# A nanobody against a transthyretin/hydroxyisourate hydrolase domain protein

The target is a transthyretin/hydroxyisourate hydrolase domain-containing protein from Pseudomonadota, and the sequence used may be just one domain of it.

Target sequence: MPIISSHILDSVNGCHAAGIRVACSRLQPSGDREKVTDTQADESGRITITVDTTQDAQGTRYELVFFTREYFSQRPDNDHTKPTSPVNESVVHLDLSSVSERCHVPMMISPHSYSLWWSGGNH

The binder is a nanobody of 118 residues.

Starting sequence: EVQLQESGGGLVQAGGSLRLSCAASGSISNFAFMGWYRQAPGKQREVVAVILRSGATLYVDSVKGRFTISRDNAKNTVYLQMNSLKPEDTAVYYCNVDFGDPDRPEEWGKGTLVTVSS

Predicted structure:
């Protein structure tokens, strides 16, 4: 069963984004959507999601939703006098058909931008 | 079993430059990113810059345009070029590797002190 993982870094505060909410859904090619999990990053800004892909139809995708605006709105340094960013969440769709063990997708976030990457190298 | 050893810290005047080095022992062929963190007295450790296996680099807002992270694969070494240093950059600087594996903890160096005087 493949593992989806991430490590979320906060570029504004220079810290790991502890407690950021992350939701994972399975998207079938039929259009059916199934929640896999709705979780929070740990104290080190890390998530780990084990996914059962054994029943997946060809063309199944996995959606990760990182609730970045919610995270920044709750930081002690949040400037409540500034307008709320229109970037509500960051979303990535993953194709796990070629993934045997692990898919690691770290992210660096700010209220106005984010960078997400795949670390790939073995699997 | 990766050991990280930083060097290059020291005392420098504001506006000056330093170059930090982080030598890695052992194999780091399967990592998600390497990076530099810093910890000032009485503060939490904060990320400064990361470098991906691809060579792409990312920086926190406070150091963009002043600091450059780089890697020499042949020497198994990561560098942090710090220019236009400010007193608020005073901290112990740590090298880090994130392997991208939930069963393999990240590794840290012992740190090197950078002091920026006004």

The site spans strands and loops of the target. It includes nonpolar Leu9, Pro106, Met108 and Trp117, the histidines His7, His16 and His104, and positively charged Arg46 and Arg102. Numbering is sequential along each chain and follows no antibody scheme.

All structures and binding effects described here are computed, and none is measured. Each design is made from and compared with the current lead, the best design so far.

## Phe33 to Leu

Changing binder Phe33 to Leu in CDR1 is predicted to destabilize the complex greatly, so the starting design remains the current lead. The phenylalanine ring lies against target His7, Leu9, Pro106 and Trp117, while leucine reaches only the last two. Hydrogen bonds also disappear between binder Ala32 and target Trp117, and between binder Tyr37 and target His16, suggesting that the ring helps seat the wider interface.

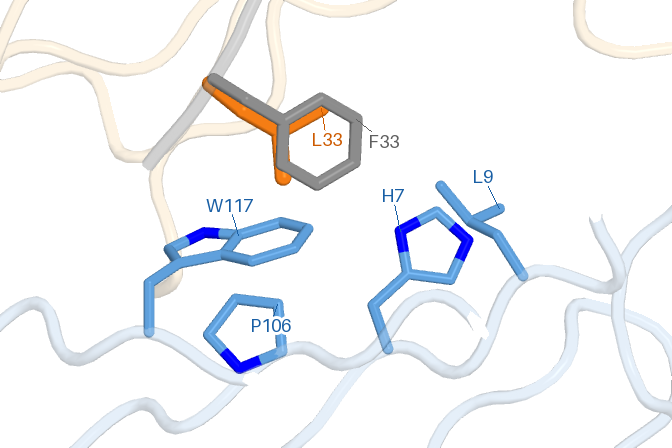
Phe33 to Leu, with the old side chain gray, the new one orange, and target His7, Leu9, Pro106 and Trp117 blue. Only one of the repeated predictions is pictured each time, with dashes for its possible hydrogen bonds; the text goes by what most predictions agree on, which may be fewer bonds.

## Leu52 to Gln

With Leu52 to Gln in CDR2, the nanobody is predicted to bind more tightly, and it becomes the current lead. Both side chains rest against target Trp117, so the contacts leave the gain unexplained. Possibly a polar amide suits the surroundings better while preserving the packing.

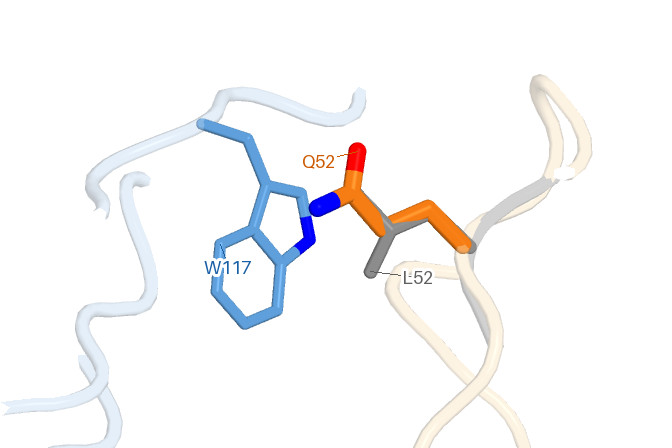
Leu52 to Gln beside target Trp117.

## Asn30 to Arg and Phe33 to Ile

Combining Asn30 to Arg with Phe33 to Ile makes predicted affinity far lower, and neither edit is kept. Binder Asn30 only grazes target Gly121 and Asn122, whereas Phe33 covers a largely nonpolar patch. The variant cannot be placed reliably on the target. Losing the ring is a plausible cause, but the arginine may contribute.

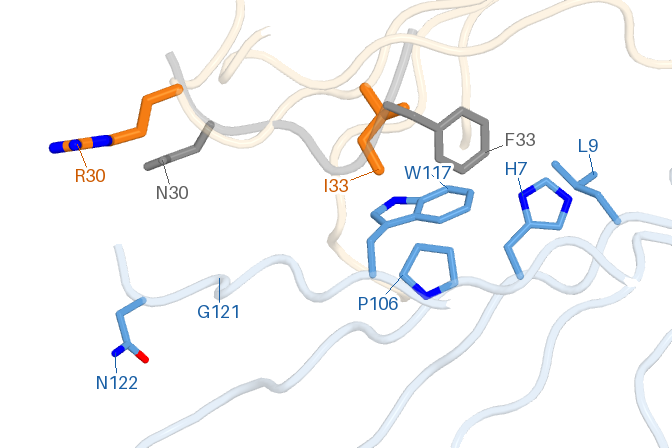
Asn30 to Arg and Phe33 to Ile, with target His7, Leu9, Pro106, Trp117, Gly121 and Asn122.

## Leu58 to Phe

After Leu58 to Phe in CDR2, the modelled interaction gets much weaker, so leucine stays. Either residue contacts target Met108, Ser115 and Trp117. With the partners unchanged, one can only infer that the larger, rigid ring fits this space poorly.

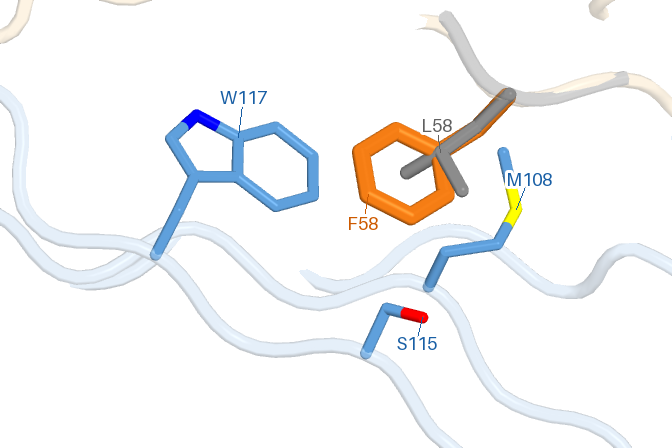
Leu58 to Phe against target Met108, Ser115 and Trp117.

## Asn30 to Ser

Asn30 to Ser leaves predicted affinity about the same and is not adopted. The binder's faint touch on target Gly121 and Asn122 gives way to no lasting contact, which suggests that this touch contributes little.

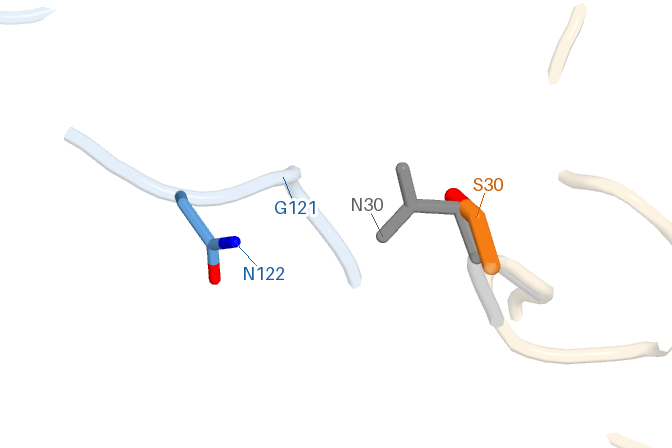
Asn30 to Ser near target Gly121 and Asn122.

## Tyr59 to Phe

With Tyr59 to Phe in CDR2, the modelled interaction is essentially unchanged, and the current lead stands. Both rings merely brush target Ser11 and Met108, so the hydroxyl appears dispensable. Binder Asp61 gains a hydrogen bond to target Ser11 and contact with target Val12, without evident benefit.

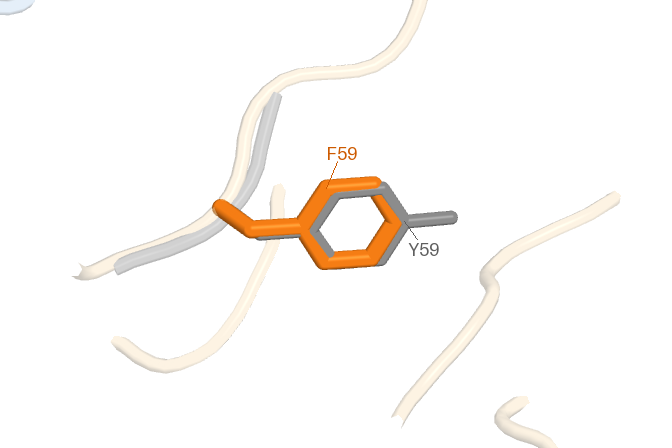
Tyr59 to Phe, with no target residue close enough to be drawn.

## Gln52 to Glu

Gln52 to Glu is predicted to destabilize the complex severely, so glutamine is retained. Glutamate still lies against target Trp117, but the backbone of binder Ala32 loses its hydrogen bond to that residue. Glutamine and glutamate are nearly identical in shape, and neutral leucine also fares reasonably here, so negative charge beside the indole ring is the likely problem.

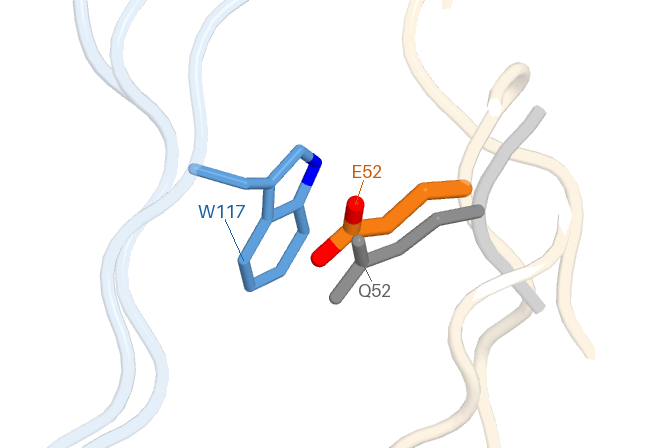
Gln52 to Glu beside target Trp117.

## Phe33 to Leu alongside Gln52

Phe33 to Leu, now in a binder carrying Gln52, again gives far lower predicted affinity and is dropped. Of the ring's partners on the target, leucine keeps only Trp117, and binder Ala32 again loses its backbone hydrogen bond. The edit at position 52 evidently does not compensate for the missing ring.

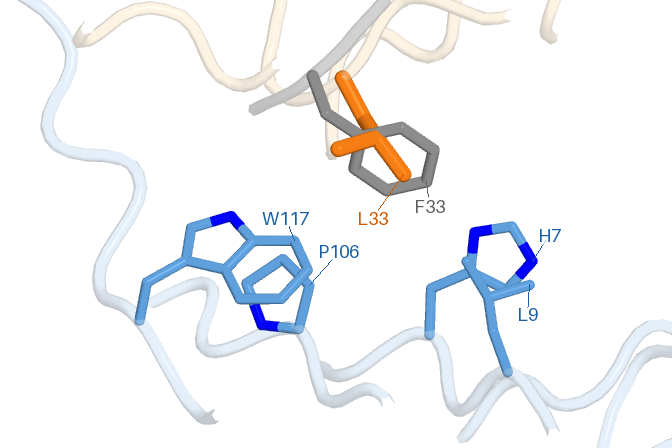
Phe33 to Leu with target His7, Leu9, Pro106 and Trp117.

## Leu58 to Ile and Asp98 to Trp

The design carrying Leu58 to Ile and Asp98 to Trp is predicted to bind much more weakly and is set aside. In the current lead, Asp98 of CDR3 forms a hydrogen bond with target His7 and a salt bridge with target Arg46. Tryptophan cannot supply that charge, and isoleucine changes the shape facing target Met108, Ser115 and Trp117. No dependable bound structure emerges, and either edit could be responsible.

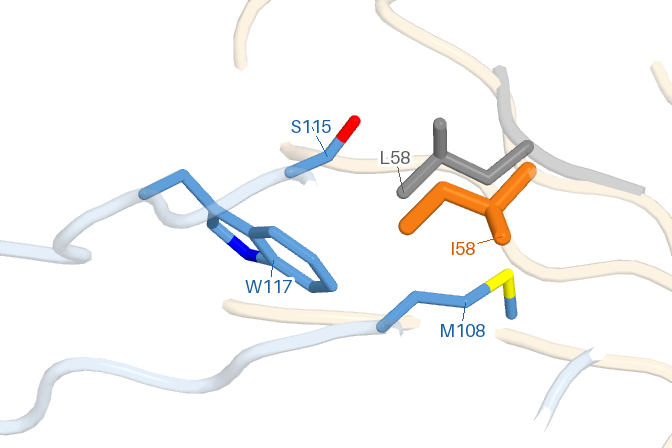
Leu58 to Ile, with the variant laid onto the earlier design's pose beside target Met108, Ser115 and Trp117.

## Ala32 to Ser

Ala32 to Ser in CDR1 has little effect on predicted affinity, so alanine stays. The backbone hydrogen bond to target Trp117 is replaced by a hydrogen bond to target Ser119, while binder Asp103 loses a salt bridge with target Arg102. The gain and losses may roughly cancel.

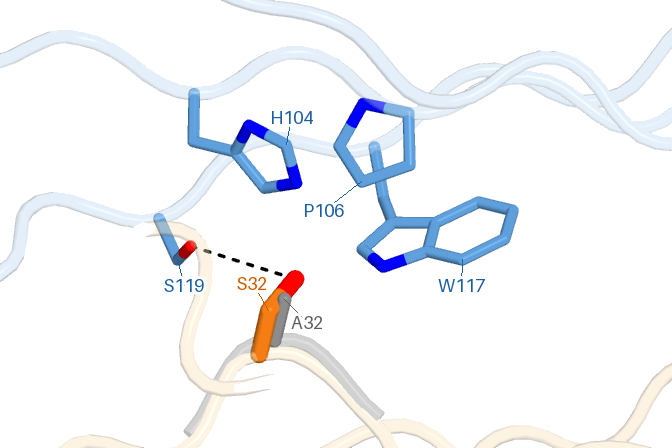
Ala32 to Ser among target His104, Pro106, Trp117 and Ser119.

## Tyr59 to Lys and Asp98 to Tyr

When Tyr59 to Lys accompanies Asp98 to Tyr, the modelled interaction gets far weaker, and both are discarded. The variant's position on the target is uncertain. A bulky, neutral ring again replaces the carboxylate that pairs with target Arg46, which may explain the result, although the new lysine cannot be ruled out.

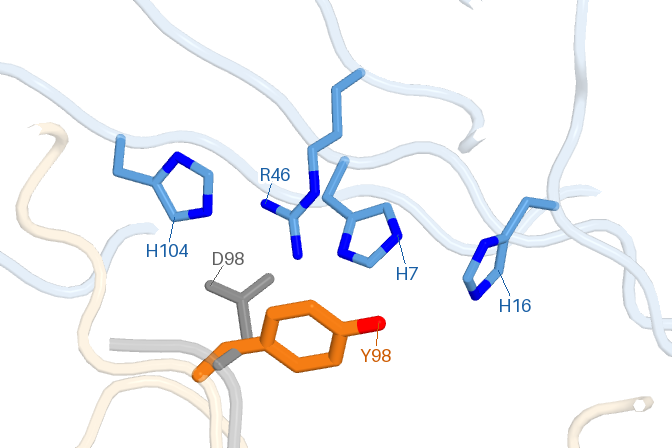
Asp98 to Tyr, with the variant laid onto the earlier design's pose near target His7, His16, Arg46 and His104.

## Val50 to Gly and Asp101 to Arg

Together, Val50 to Gly in CDR2 and Asp101 to Arg in CDR3 are predicted to destabilize the complex greatly, leaving the current lead in place. Binder Val50 lightly touches target Leu9, Met108 and Trp117, and binder Asp101 forms a salt bridge with target Arg102. Glycine might leave a cavity or loosen the backbone, and arginine might repel Arg102. Without a trustworthy model of this complex, both remain guesses.

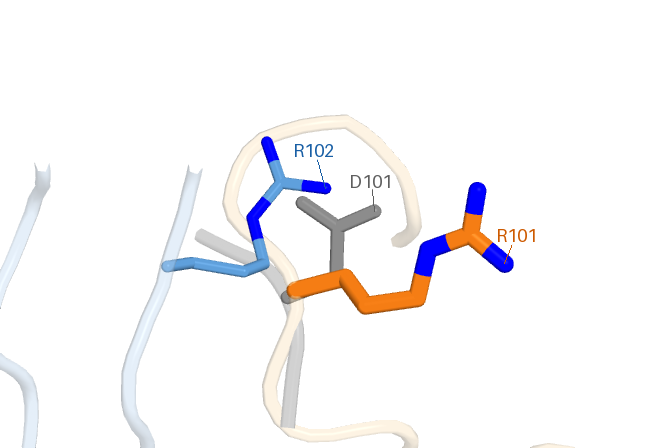
Asp101 to Arg, with the variant laid onto the earlier design's pose beside target Arg102.

## Asp101 to Ser

With Asp101 to Ser, predicted affinity is higher, and this design becomes the current lead. Serine only skims target Arg102, which loses its salt bridges to both binder Asp101 and Asp103. Meanwhile, binder Asp98 gains a hydrogen bond to target His104, and binder Pro105 settles against target Arg46. The small, neutral residue may let CDR3 find an arrangement worth more than the lost pairs. Salt bridges often yield little net energy, because both charges must shed water to meet.

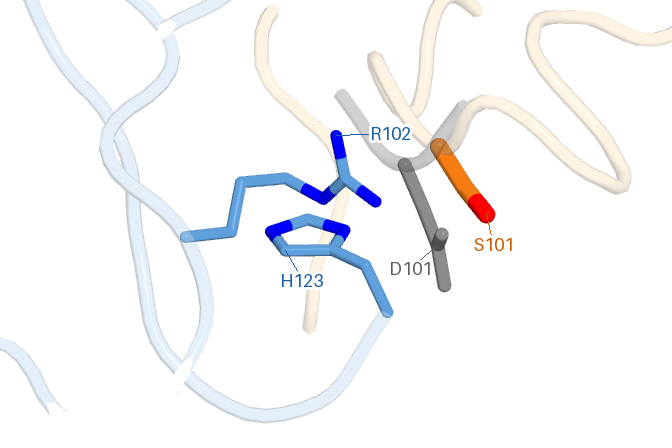
Asp101 to Ser with target Arg102 and His123.

## Met34 to Val and Asp98 to Glu

Met34 to Val and Asp98 to Glu are together predicted to stabilize the complex, and both enter the current lead. Binder Glu98 keeps the hydrogen bonds to target His7 and His104 and the salt bridge with Arg46, and its longer chain also rests against His7. Binder Arg53 gains a hydrogen bond to the backbone of target Ser119, while binder Pro105 loses its packing on Arg46.

Neither residue at position 34 in CDR1 holds a steady target contact, so any effect there is probably indirect. Glutamate's reach is an appealing explanation, but the credit belongs to the pair.

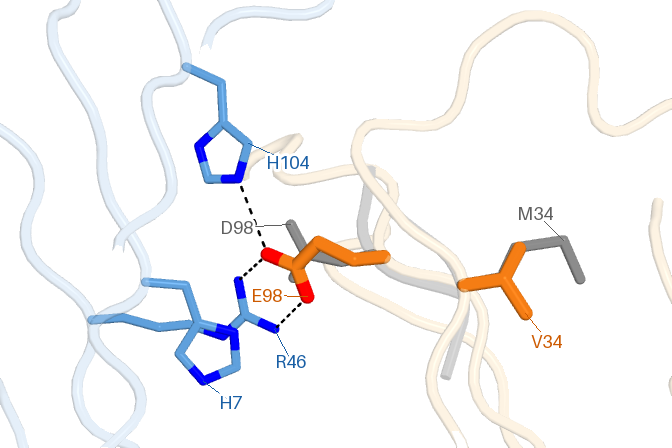
Met34 to Val and Asp98 to Glu, with target His7, Arg46 and His104.

## Asn30 to Leu

After Asn30 to Leu, the nanobody is predicted to bind more weakly, so asparagine remains. The light contact with target Gly121 and Asn122 disappears, but serine also loses it without penalty. A likelier reason is that this loop position prefers a small polar side chain.

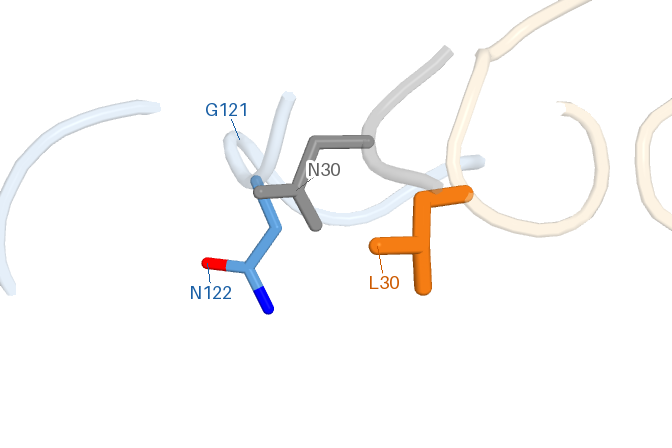
Asn30 to Leu near target Gly121 and Asn122.

## Phe33 to Val

Phe33 to Val makes the modelled interaction much weaker and is not kept. In the current lead, the ring sits against target Leu9, Pro106 and Trp117. The variant has no reliable placement, but valine is probably too short to span a surface that even leucine covers incompletely.

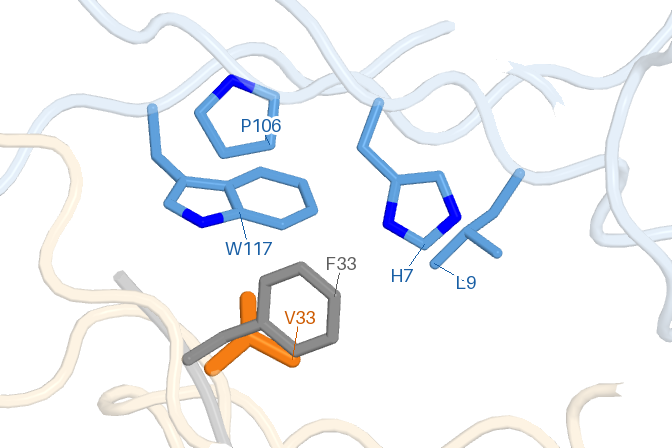
Phe33 to Val with target His7, Leu9, Pro106 and Trp117.

## Gly100 to Thr

Gly100 to Thr in CDR3 leaves predicted affinity roughly level, and glycine stays. Gly100's backbone hydrogen bond to target Arg102 gives way to glancing contacts with target Arg102, His104 and Ser119. Binder Phe99 also loses its backbone bond to Arg102, but binder Ser101 gains one, perhaps compensating.

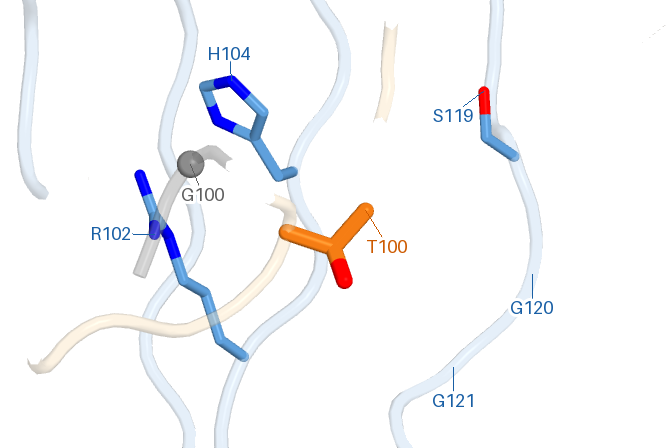
Gly100 to Thr, with the old binder laid onto the new pose near target Arg102, His104, Ser119, Gly120 and Gly121.

## The final design

The best design overall carries Met34 to Val, Leu52 to Gln, Asp98 to Glu and Asp101 to Ser. It is predicted to bind far more tightly than the starting nanobody, and its interface is modelled with confidence.

Final sequence: EVQLQESGGGLVQAGGSLRLSCAASGSISNFAFVGWYRQAPGKQREVVAVIQRSGATLYVDSVKGRFTISRDNAKNTVYLQMNSLKPEDTAVYYCNVEFGSPDRPEEWGKGTLVTVSS

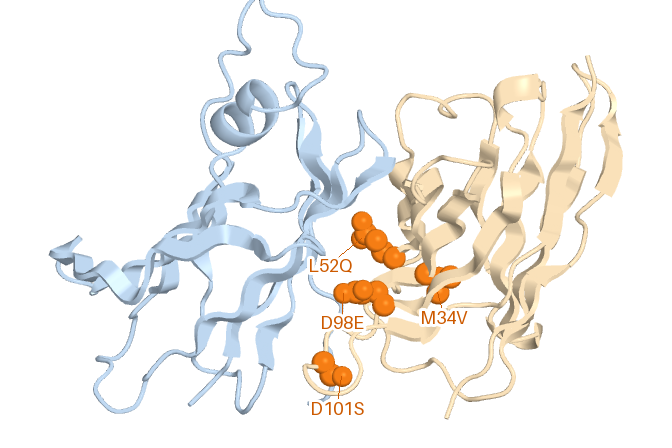
The whole final complex, with the target pale blue, the binder pale orange, and side chains that differ from the start as orange spheres.

## What this target wants from a binder

Around target Trp117, the predictions favor closely fitting, uncharged binder side chains: phenylalanine at 33, glutamine at 52 and leucine at 58. Facing target His7, Arg46 and His104, they favor a carboxylate at 98, best as glutamate alongside Val34, though position 98 is never edited alone. At 101 they prefer small, neutral serine to aspartate, despite nearby target Arg102.

The final model also uses binder positions that go untested. Framework residues Tyr37, Glu46, Val47, Val60 and Asp61 hold the target stretch from Ser11 to His16, and binder Glu106 pairs with target Arg46.

The predictions tolerate Ser30, Ser32, Phe59 or Thr100 in the binder. They disfavor smaller aliphatic residues at 33, negative charge at 52, phenylalanine at 58 and leucine at 30. On the weaker evidence of paired edits, they also argue against large aromatics at 98 and against combining Gly50 with Arg101.